# Substitutions in a minibinder against a clostridial zinc ribbon protein

The target is a zinc ribbon domain-containing protein from Clostridia, or possibly one domain of it: MATRQEIMREIDNLNKTIEDTNLRKEEALLNLGILVYQKVREGLLENDEIDRICEPIIGFDHVIYDSKVKIHNYKKQLEGIKCSCGANLNPEDRFCGTCGKKVELPVDNIEYITCERCLSDIDRTSTFCPCCGIKLFKLDLNKK

The starting design is a 71-residue helical minibinder: MSKAIRKAVEEFKNMSKKERLEYADQLEKAAEEKDNELAEYLADNLRWEVRIGEISESGIALAIKALELLQ

Modelled complex:
């Protein structure tokens, strides 16, 4: 017969197992949800209840994407007002008043195209739309 | 999040931008070798997040988990 202390140790071990297994389950369920959502967005799955659940997620995608792009653009503006030496720059300066270097504002190297499904302006180099997640067309995009 | 995935997330946070882009490329390549389109998408999205500097912690975990689930 197991002692009280042995029983309590086994309960503690089982609780740790439950906790770890629940976390792994939650990760798998999230991946399943993403897969199902992607299939719905691509028109590969149709189901009334699933479609109703997916509808607000479309809105969430736009808010998240637009917010990340805005944050990126604001951070680029902040970089453009600071010299590599650390001095703050006036918007019209051609040279840093502290170190004398020519002012070189950051340039956004991202070329944008329009997603054919959600119509967001997205990075041309993306294989999947960073807003709605559909796979972009198979044709060569480098001429745009 | 499993211990292995949590460790990978922490390592990713300590990487340079160049290293993060290389990591996302490695995930995408692994996904392509397995014909795992979900993982390809998650890796591609992670690369975009690195490119714009707005990285979600869940993006790394999701990409790694997708490779695990859809071998």
């Amino acid at each position: 017969m197991a002692t009280r202390q042995e029983i309590m140790r086994e309960i503690d071990n089982l609780n740790k197992t439950i906790e770890d297994t629940n976390l792994r389950k939650e990760e798998a369920l999230l991946n399943l949800g993403i897969l199902v959502y992607q299939k719905v967005r691509e028109g590969l799955l149709e189901n009334d209840e699933i479609d109703r659940i997916c509808e607000p997620i479309i809105g969430f995608d736009h808010v998240i994407y637009d917010s990340k792009v805005k944050i990126h653009n604001y951070k680029k503006q902040l970089e453009g007002i600071k010299c590599s030496c650390g001095a703050n720059l006036n918007p019209e300066d051609r040279f840093c008043g502290t170190c004398g270097k020519k002012v070189e504002l950051p340039v956004d190297n991202i070329e944008y195209i329009t997603c054919e499904r959600c119509l967001s302006d997205i990075d041309r180099t993306s294989t999947f739309c960073p807003c709605c997640g559909i796979k972009l067309f198979k044709l060569d995009l480098n001429k745009k | 999040m499993s211990k292995a995935i949590r460790k990978a997330v922490e390592e990713f946070k300590n990487m340079s931008k160049k290293e993060r882009l290389e990591y996302a490329d490695q995930l995408e390549k692994a996904a392509e070798e397995k014909d795992n389109e979900l993982a390809e998408y998650l890796a591609d999205n992670l690369r975009w997040e690195v490119r714009i500097g707005e990285i979600s912690e869940s993006g790394i975990a999701l990409a790694i988990k997708a490779l695990e689930l859809l071998q």

The site on the target combines helices, bearing Glu27, Leu30, Ile34, Lys68 and His72, with a loop running through Thr127, Phe128 and Pro130. The binder meets it mainly with helices 3 and 4 and the loop between them.

All structures and substitution effects here are computed predictions, not measurements. Each round alters the current lead, initially the starting design, and its substitutions are kept only if it improves on that lead.

## Round 1: I5K/W48L/E54D

Problem: Binder Trp48 rests against target Tyr65, Lys68 and Pro130. Binder Glu54 touches target Lys68 and Ile71 and pairs with Lys75, while Ile5 has no steady contact. What follows from I5K/W48L/E54D?

Solution: The set is predicted to be strongly deleterious, and no reliable pose emerges. Shorter side chains at 48 and 54 may fail to reach their partners.

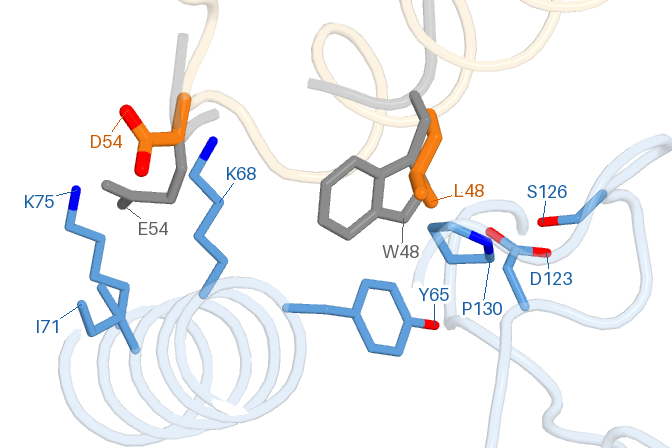
W48L and E54D near target Tyr65, Lys68 and Lys75, with old side chains gray, new ones orange and target residues blue. Dashes in these pictures mark polar contacts in a single prediction; the text follows the consensus of the predictions, so the two can differ.

## Round 2: E37Y/S56P/A66L

Problem: Binder Glu37 lies on target Phe128, near the like-charged Glu42, while Ser56 and Ala66 graze target Lys68 and Asn31, respectively. How does E37Y/S56P/A66L fare?

Solution: It is far less likely to bind, by the model, which cannot place it confidently. Proline may distort the binder's loop, or the larger side chains may crowd the interface.

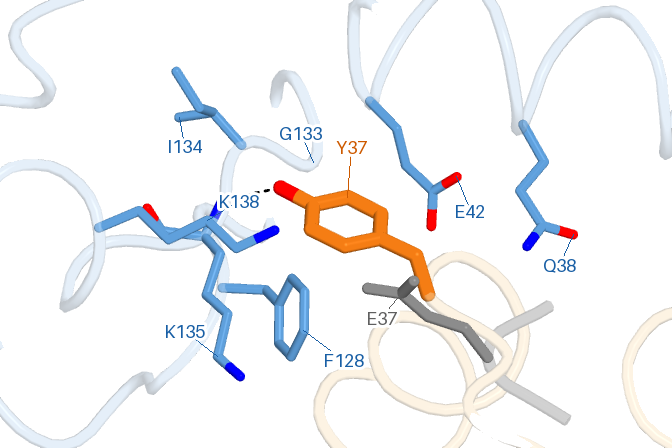
E37Y beside target Glu42, Phe128 and Lys135.

## Round 3: Y23F/I52F/L62I

Problem: Binder Ile52 nestles against target Lys68 and His72, its backbone hydrogen bonding to the latter. Leu62 meets target Leu30, and Tyr23 has no regular partner. What does Y23F/I52F/L62I do?

Solution: It is predicted to destabilize the complex greatly, leaving the pose uncertain. A rigid ring may be too bulky at 52, though that substitution is not tested alone.

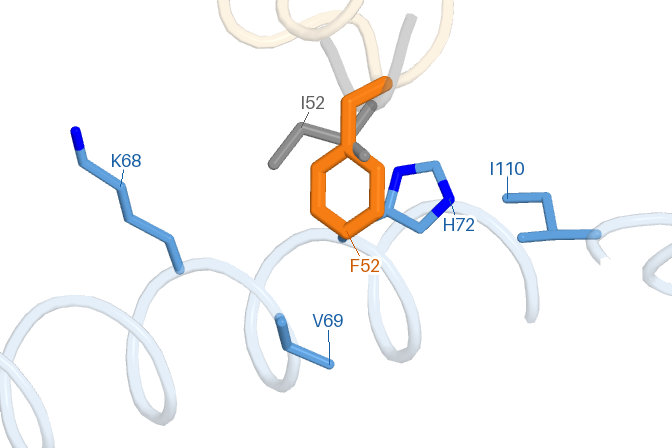
I52F among target Lys68, Val69, His72 and Ile110.

## Round 4: S2R/E37M/E49I

Problem: Binder Glu49 forms a salt bridge with target Lys68, Glu37 contacts target Ph128, and Ser2 makes no lasting contact. What is the effect of S2R/E37M/E49I?

Solution: Binding is predicted to be much weaker, with no dependable pose. One plausible cost is that isoleucine offers target Lys68 no polar partner.

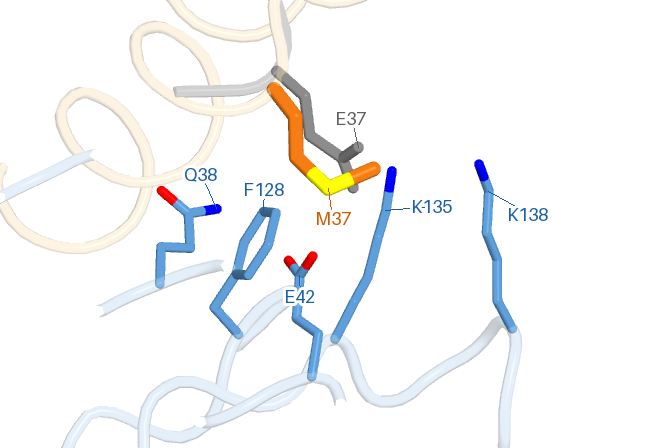
E37M near target Glu42, Phe128 and Lys135.

## Round 5: E33D/N45K/W48R

Problem: Binder Trp48 spans target Tyr65, Lys68 and Pro130, Asn45 brushes that proline, and Glu33 lacks a steady contact. How does the site receive E33D/N45K/W48R?

Solution: The combination is predicted to be severely damaging, and its placement is unresolved. It removes an aromatic surface and adds positive charges that target Lys68 may repel.

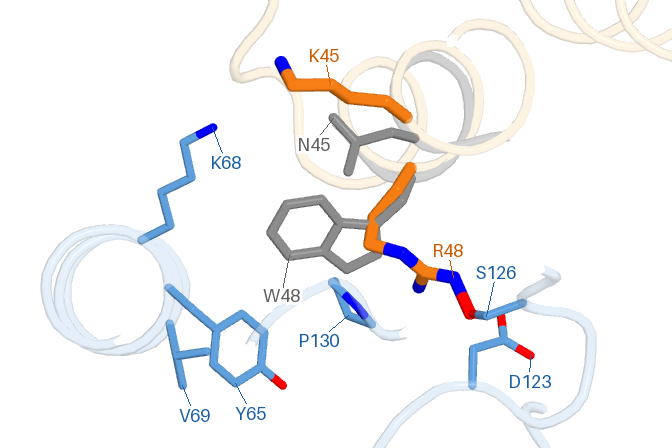
W48R and N45K near target Tyr65, Lys68 and Pro130.

## Round 6: Y41I/D44F/L62M/K65N

Problem: Binder Asp44 hydrogen bonds to the backbone of target Thr127 and Phe128, and Tyr41 lies against target Ile34, Gln38, Phe128 and Gly133. Leu62 and Lys65 meet target Leu30 and Glu27, respectively. What comes of Y41I/D44F/L62M/K65N?

Solution: By the model, this variant is much less likely to bind, and it has no trustworthy pose. A phenylalanine side chain cannot replace aspartate's hydrogen bonds, and losing the tyrosine ring may add to the cost.

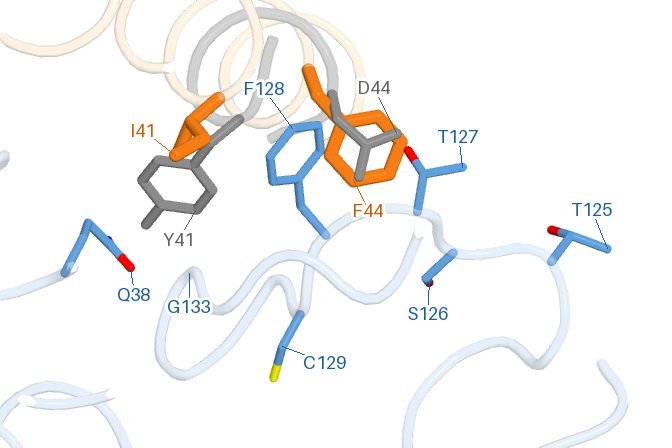
D44F and Y41I by target Gln38, Thr127 and Phe128.

## Round 7: E40T/A66G/L69K

Problem: Binder Glu40 leans on target Phe128. In helix 4, Leu69 contacts target Ala28 and Asn31, and Ala66 skims Asn31. Does E40T/A66G/L69K matter?

Solution: It is predicted to be neutral, so the starting design remains the current lead. Thr40 still meets target Phe128, while Gly66 and Lys69 hold no steady contact, suggesting that this end of helix 4 contributes little.

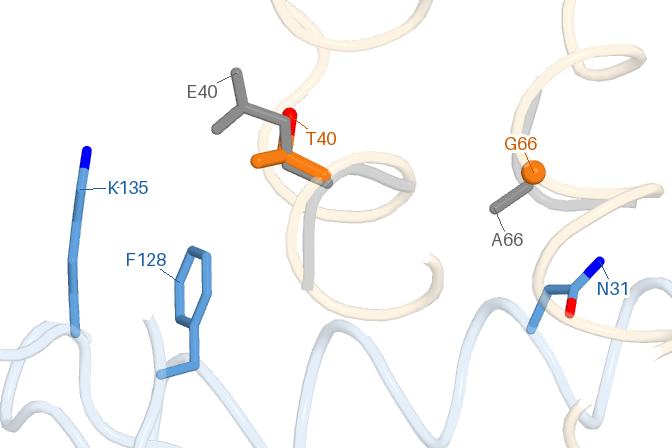
E40T and A66G with target Asn31, Phe128 and Lys135.

## Round 8: I5T/A24S/E54V/L62N

Problem: Binder Glu54 pairs with target Lys75 and touches Lys68 and Ile71. Leu62 rests on target Leu30, while Ile5 and Ala24 have no consistent partners. What does I5T/A24S/E54V/L62N bring?

Solution: The set is predicted to be beneficial and becomes the current lead. Val54 fits against target Lys68, Ile71 and His72, and the backbone of binder Gly53 hydrogen bonds to target Lys75. These gains may outweigh the lost salt bridge and Leu30 contact, and the approach of binder Glu68 to target Glu27.

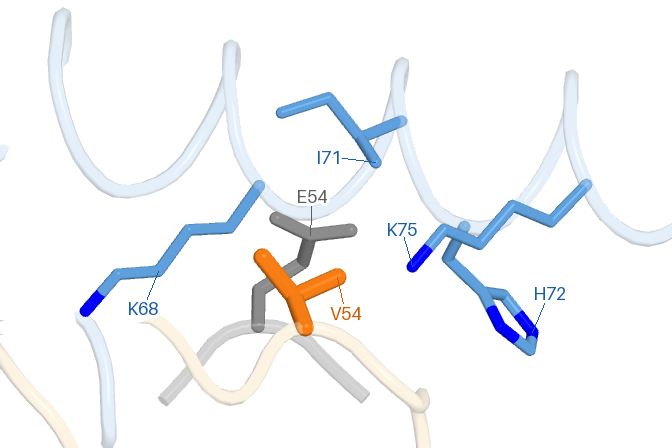
E54V among target Lys68, Ile71, His72 and Lys75.

## Round 9: E49W/E68K

Problem: Binder Glu49 pairs with target Lys68, whereas binder Glu68 sits near the like charge of target Glu27. What is the net effect of E49W/E68K?

Solution: The pair is predicted to be highly deleterious, with no settled pose. E68K should relieve repulsion, so suspicion falls on the bulky tryptophan replacing a salt bridge.

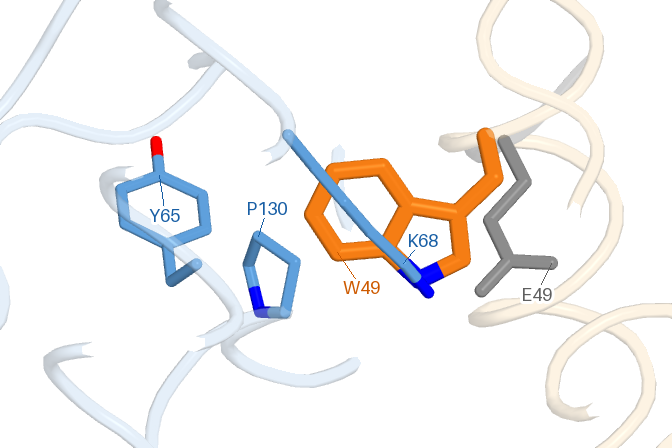
E49W near target Tyr65, Lys68 and Pro130.

## Round 10: E40V/N45E/S58T

Problem: Binder Glu40 touches target Phe128 and now pairs with Lys135, while Asn45 and Ser58 just reach target Pro130 and Lys68, respectively. How does E40V/N45E/S58T compare?

Solution: It is predicted to bind more weakly and is dropped. Val40 only grazes target Thr127 and Phe128, and Glu45 and Thr58 make no steady contact. A new hydrogen bond from binder Tyr41 to target Arg41 apparently cannot compensate.

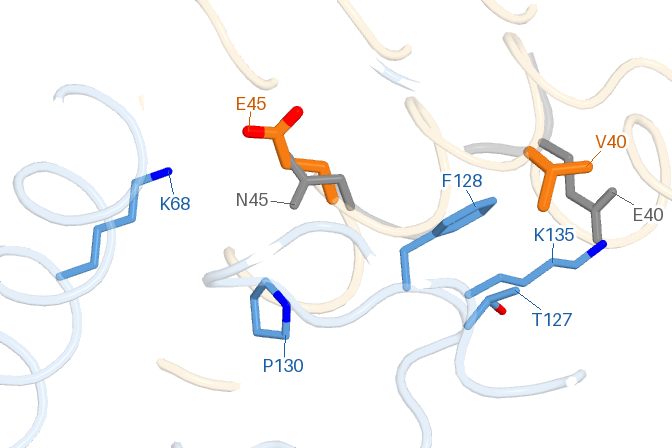
E40V and N45E near target Phe128, Pro130 and Lys135.

## Round 11: E28Y/E40G/R47H

Problem: Binder Glu28 hydrogen bonds to target Thr127, Glu40 engages target Phe128 and Lys135, and Arg47 lies near the like-charged target Lys143. What happens with E28Y/E40G/R47H?

Solution: The substitutions are predicted to be tolerated, without gain, so the current lead stands. Tyr28 and Gly40 keep only faint contacts and His47 has no steady one, while binder Arg51 gains a hydrogen bond to target Ser126. That bond and reduced repulsion may offset the losses.

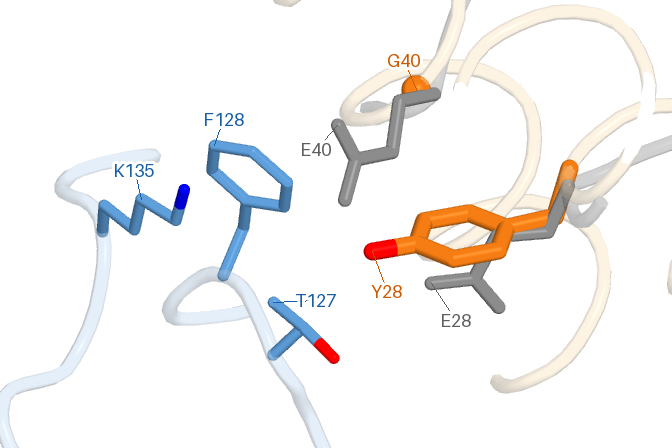
E40G and E28Y beside target Thr127, Phe128 and Lys135.

## Round 12: E28L/N45Q/R47Y/L69F

Problem: Binder Glu28 bonds to target Thr127, and Arg47 is near target Lys143. Asn45 and Leu69 lightly touch target Pro130 and Asn31, respectively. Where does E28L/N45Q/R47Y/L69F take the design?

Solution: It is predicted to destabilize the complex and is set aside. Without a reliable pose, the contacts do not explain why.

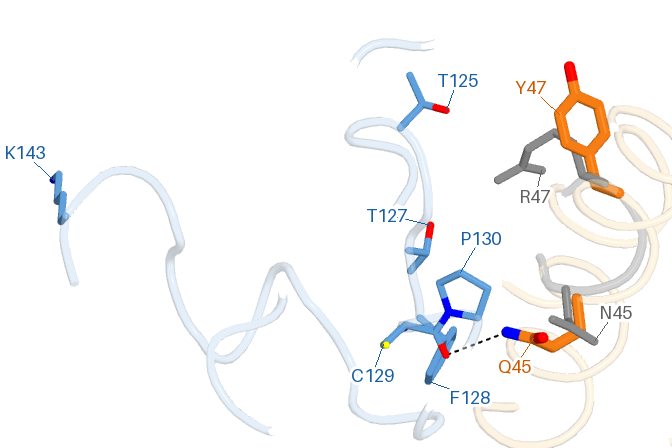
N45Q and R47Y near target Thr125, Pro130 and Lys143.

## Round 13: E49Q/K65R/E68K

Problem: Binder Glu49 has its salt bridge to target Lys68, Lys65 skims target Glu27, Leu30, Asn31 and Ile34, and binder Glu68 neighbors that same Glu27. What follows from E49Q/K65R/E68K?

Solution: The variant is predicted to bind more tightly and becomes the current lead. Binder Gln49 and Ser56 hydrogen bond to target Lys68, and Arg65 settles against target Glu27 and Leu30. The binder's new Lys68 has no steady contact but removes a like-charge pairing. Since E68K also appears in round 9, tryptophan looks the likelier culprit there.

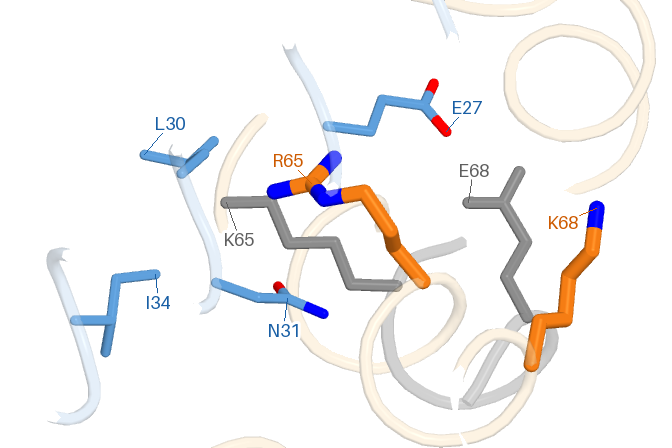
K65R and E68K by target Glu27, Leu30, Asn31 and Ile34.

## Round 14: E32K/L69E

Problem: Binder Glu32, in helix 2, forms a salt bridge with target Lys144, and Leu69 rests on target Asn31. How does E32K/L69E fare?

Solution: It is predicted to be advantageous, and both substitutions carry forward. Neither new residue steadily touches the target, so the contacts leave this gain unexplained.

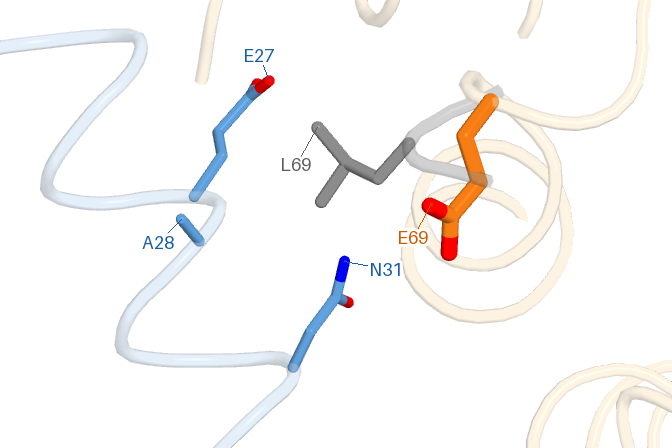
L69E near target Glu27, Ala28 and Asn31.

## Round 15: S2K/W48R/V54E

Problem: Binder Ser2 hydrogen bonds to target Glu27. Trp48 contacts target Tyr65, Lys68, Asp123 and Pro130, and Val54 meets target Lys68, Ile71 and His72. What does S2K/W48R/V54E do?

Solution: The model finds it far less likely to bind and gives no firm placement. The starting design accommodates Glu54, whereas every variant lacking Trp48 fares badly, which points toward W48R.

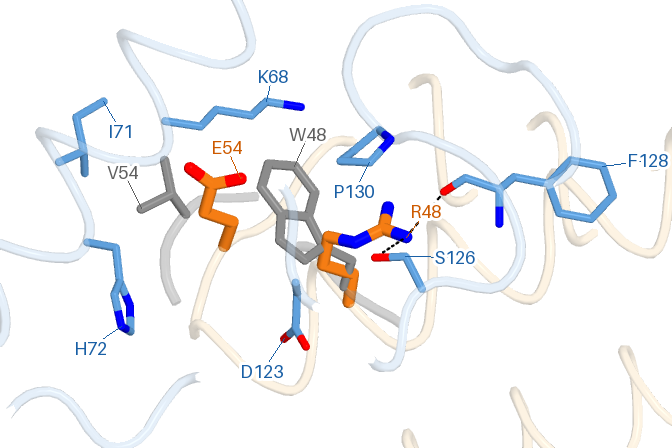
W48R and V54E among target Lys68, Ile71, His72 and Pro130.

## Round 16: E28I/N45H/L67R

Problem: Binder Glu28 and Asn45 make glancing contact with target Thr127 and Pro130, respectively, and Leu67 has no regular partner. What is the effect of E28I/N45H/L67R?

Solution: It is predicted to stabilize the complex and becomes the current lead. His45 lies against target Pro130 and hydrogen bonds to its backbone, a plausible source of the gain since Ile28 and Arg67 lack steady contacts. Elsewhere, binder Glu40 pairs with target Lys135 and Arg47 bonds to target Thr125, while Tyr41 and Asn62 lose touch with target Gly133 and Ile34, respectively.

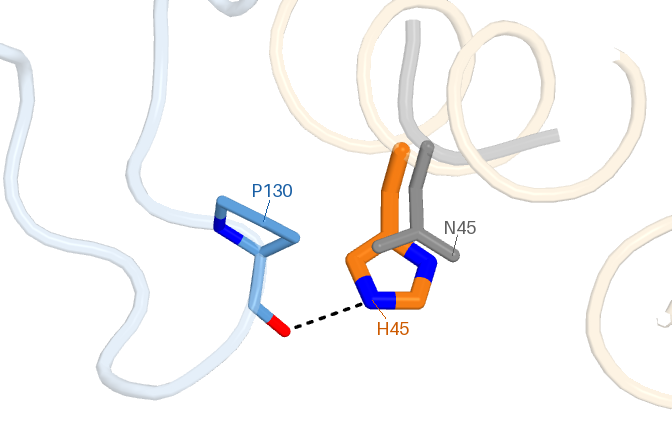
N45H beside target Pro130.

## Round 17: R47L/V54Q/R65F

Problem: Binder Arg47 hydrogen bonds to target Thr125, and Val54 sits against target Lys68, Ile71 and His72. Arg65 lies along target Glu27 and Leu30 and bonds to Asn31. What comes of R47L/V54Q/R65F?

Solution: Much weaker binding is predicted, with no convincing pose, so the current lead stays. Leucine and phenylalanine cannot supply the arginines' hydrogen bonds, and glutamine may fit less snugly than valine.

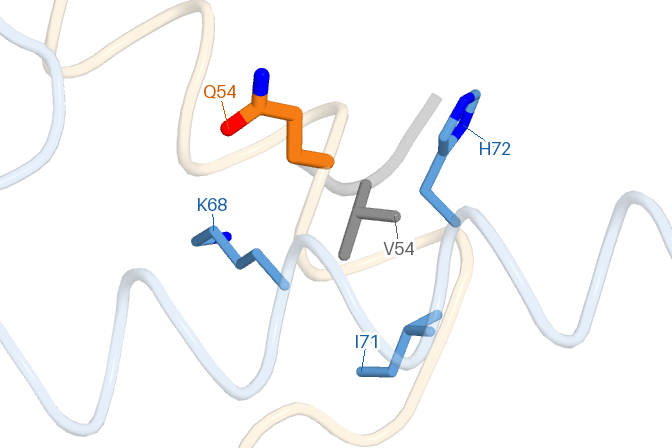
V54Q, laid onto the earlier design's pose, with target Lys68, Ile71 and His72.

## What this target wants from a binder

The best design, from round 16, also carries the substitutions of rounds 8, 13 and 14. By the model, it is far more likely to bind than the start, and its interface is confidently predicted.

Its sequence is: MSKATRKAVEEFKNMSKKERLEYSDQLIKAAKEKDNELAEYLADHLRWQVRIGVISESGIANAIRARKELQ

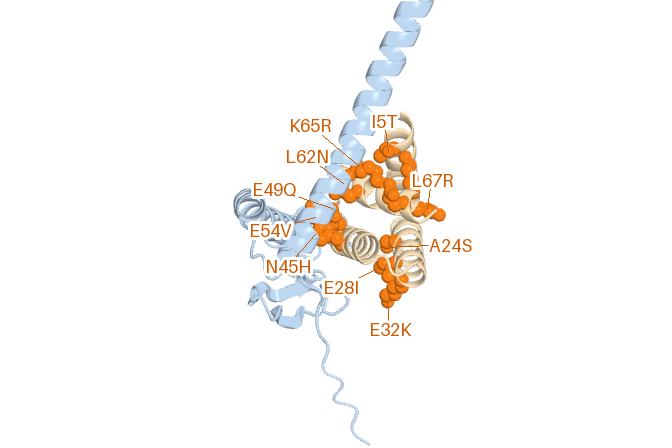
The final complex, with the target pale blue, the binder pale orange and side chains that differ from the start as orange spheres.

The predictions favor an interface carried by binder helix 3, although no substitution is tested alone. Toward the target's Thr127 to Pro130 loop, they favor an aromatic Tyr41, with Asp44 and His45 hydrogen bonding to the backbone. Around target Lys68 and His72, they favor a large ring at 48, branched hydrophobic side chains at 52 and 54, and hydrogen bond acceptors at 49 and 56. At the margins, binder Leu38 covers target Ile34 and Leu35, and arginines at 47, 51 and 65 engage target Thr125, Asp123 and Asn31, respectively.

Binder positions 40 and 69 appear more forgiving. The predictions disfavor combinations that replace Trp48, put large rings at 44, 49 or 52, place proline at 56, or trade the hydrogen-bonding arginines for hydrophobic residues.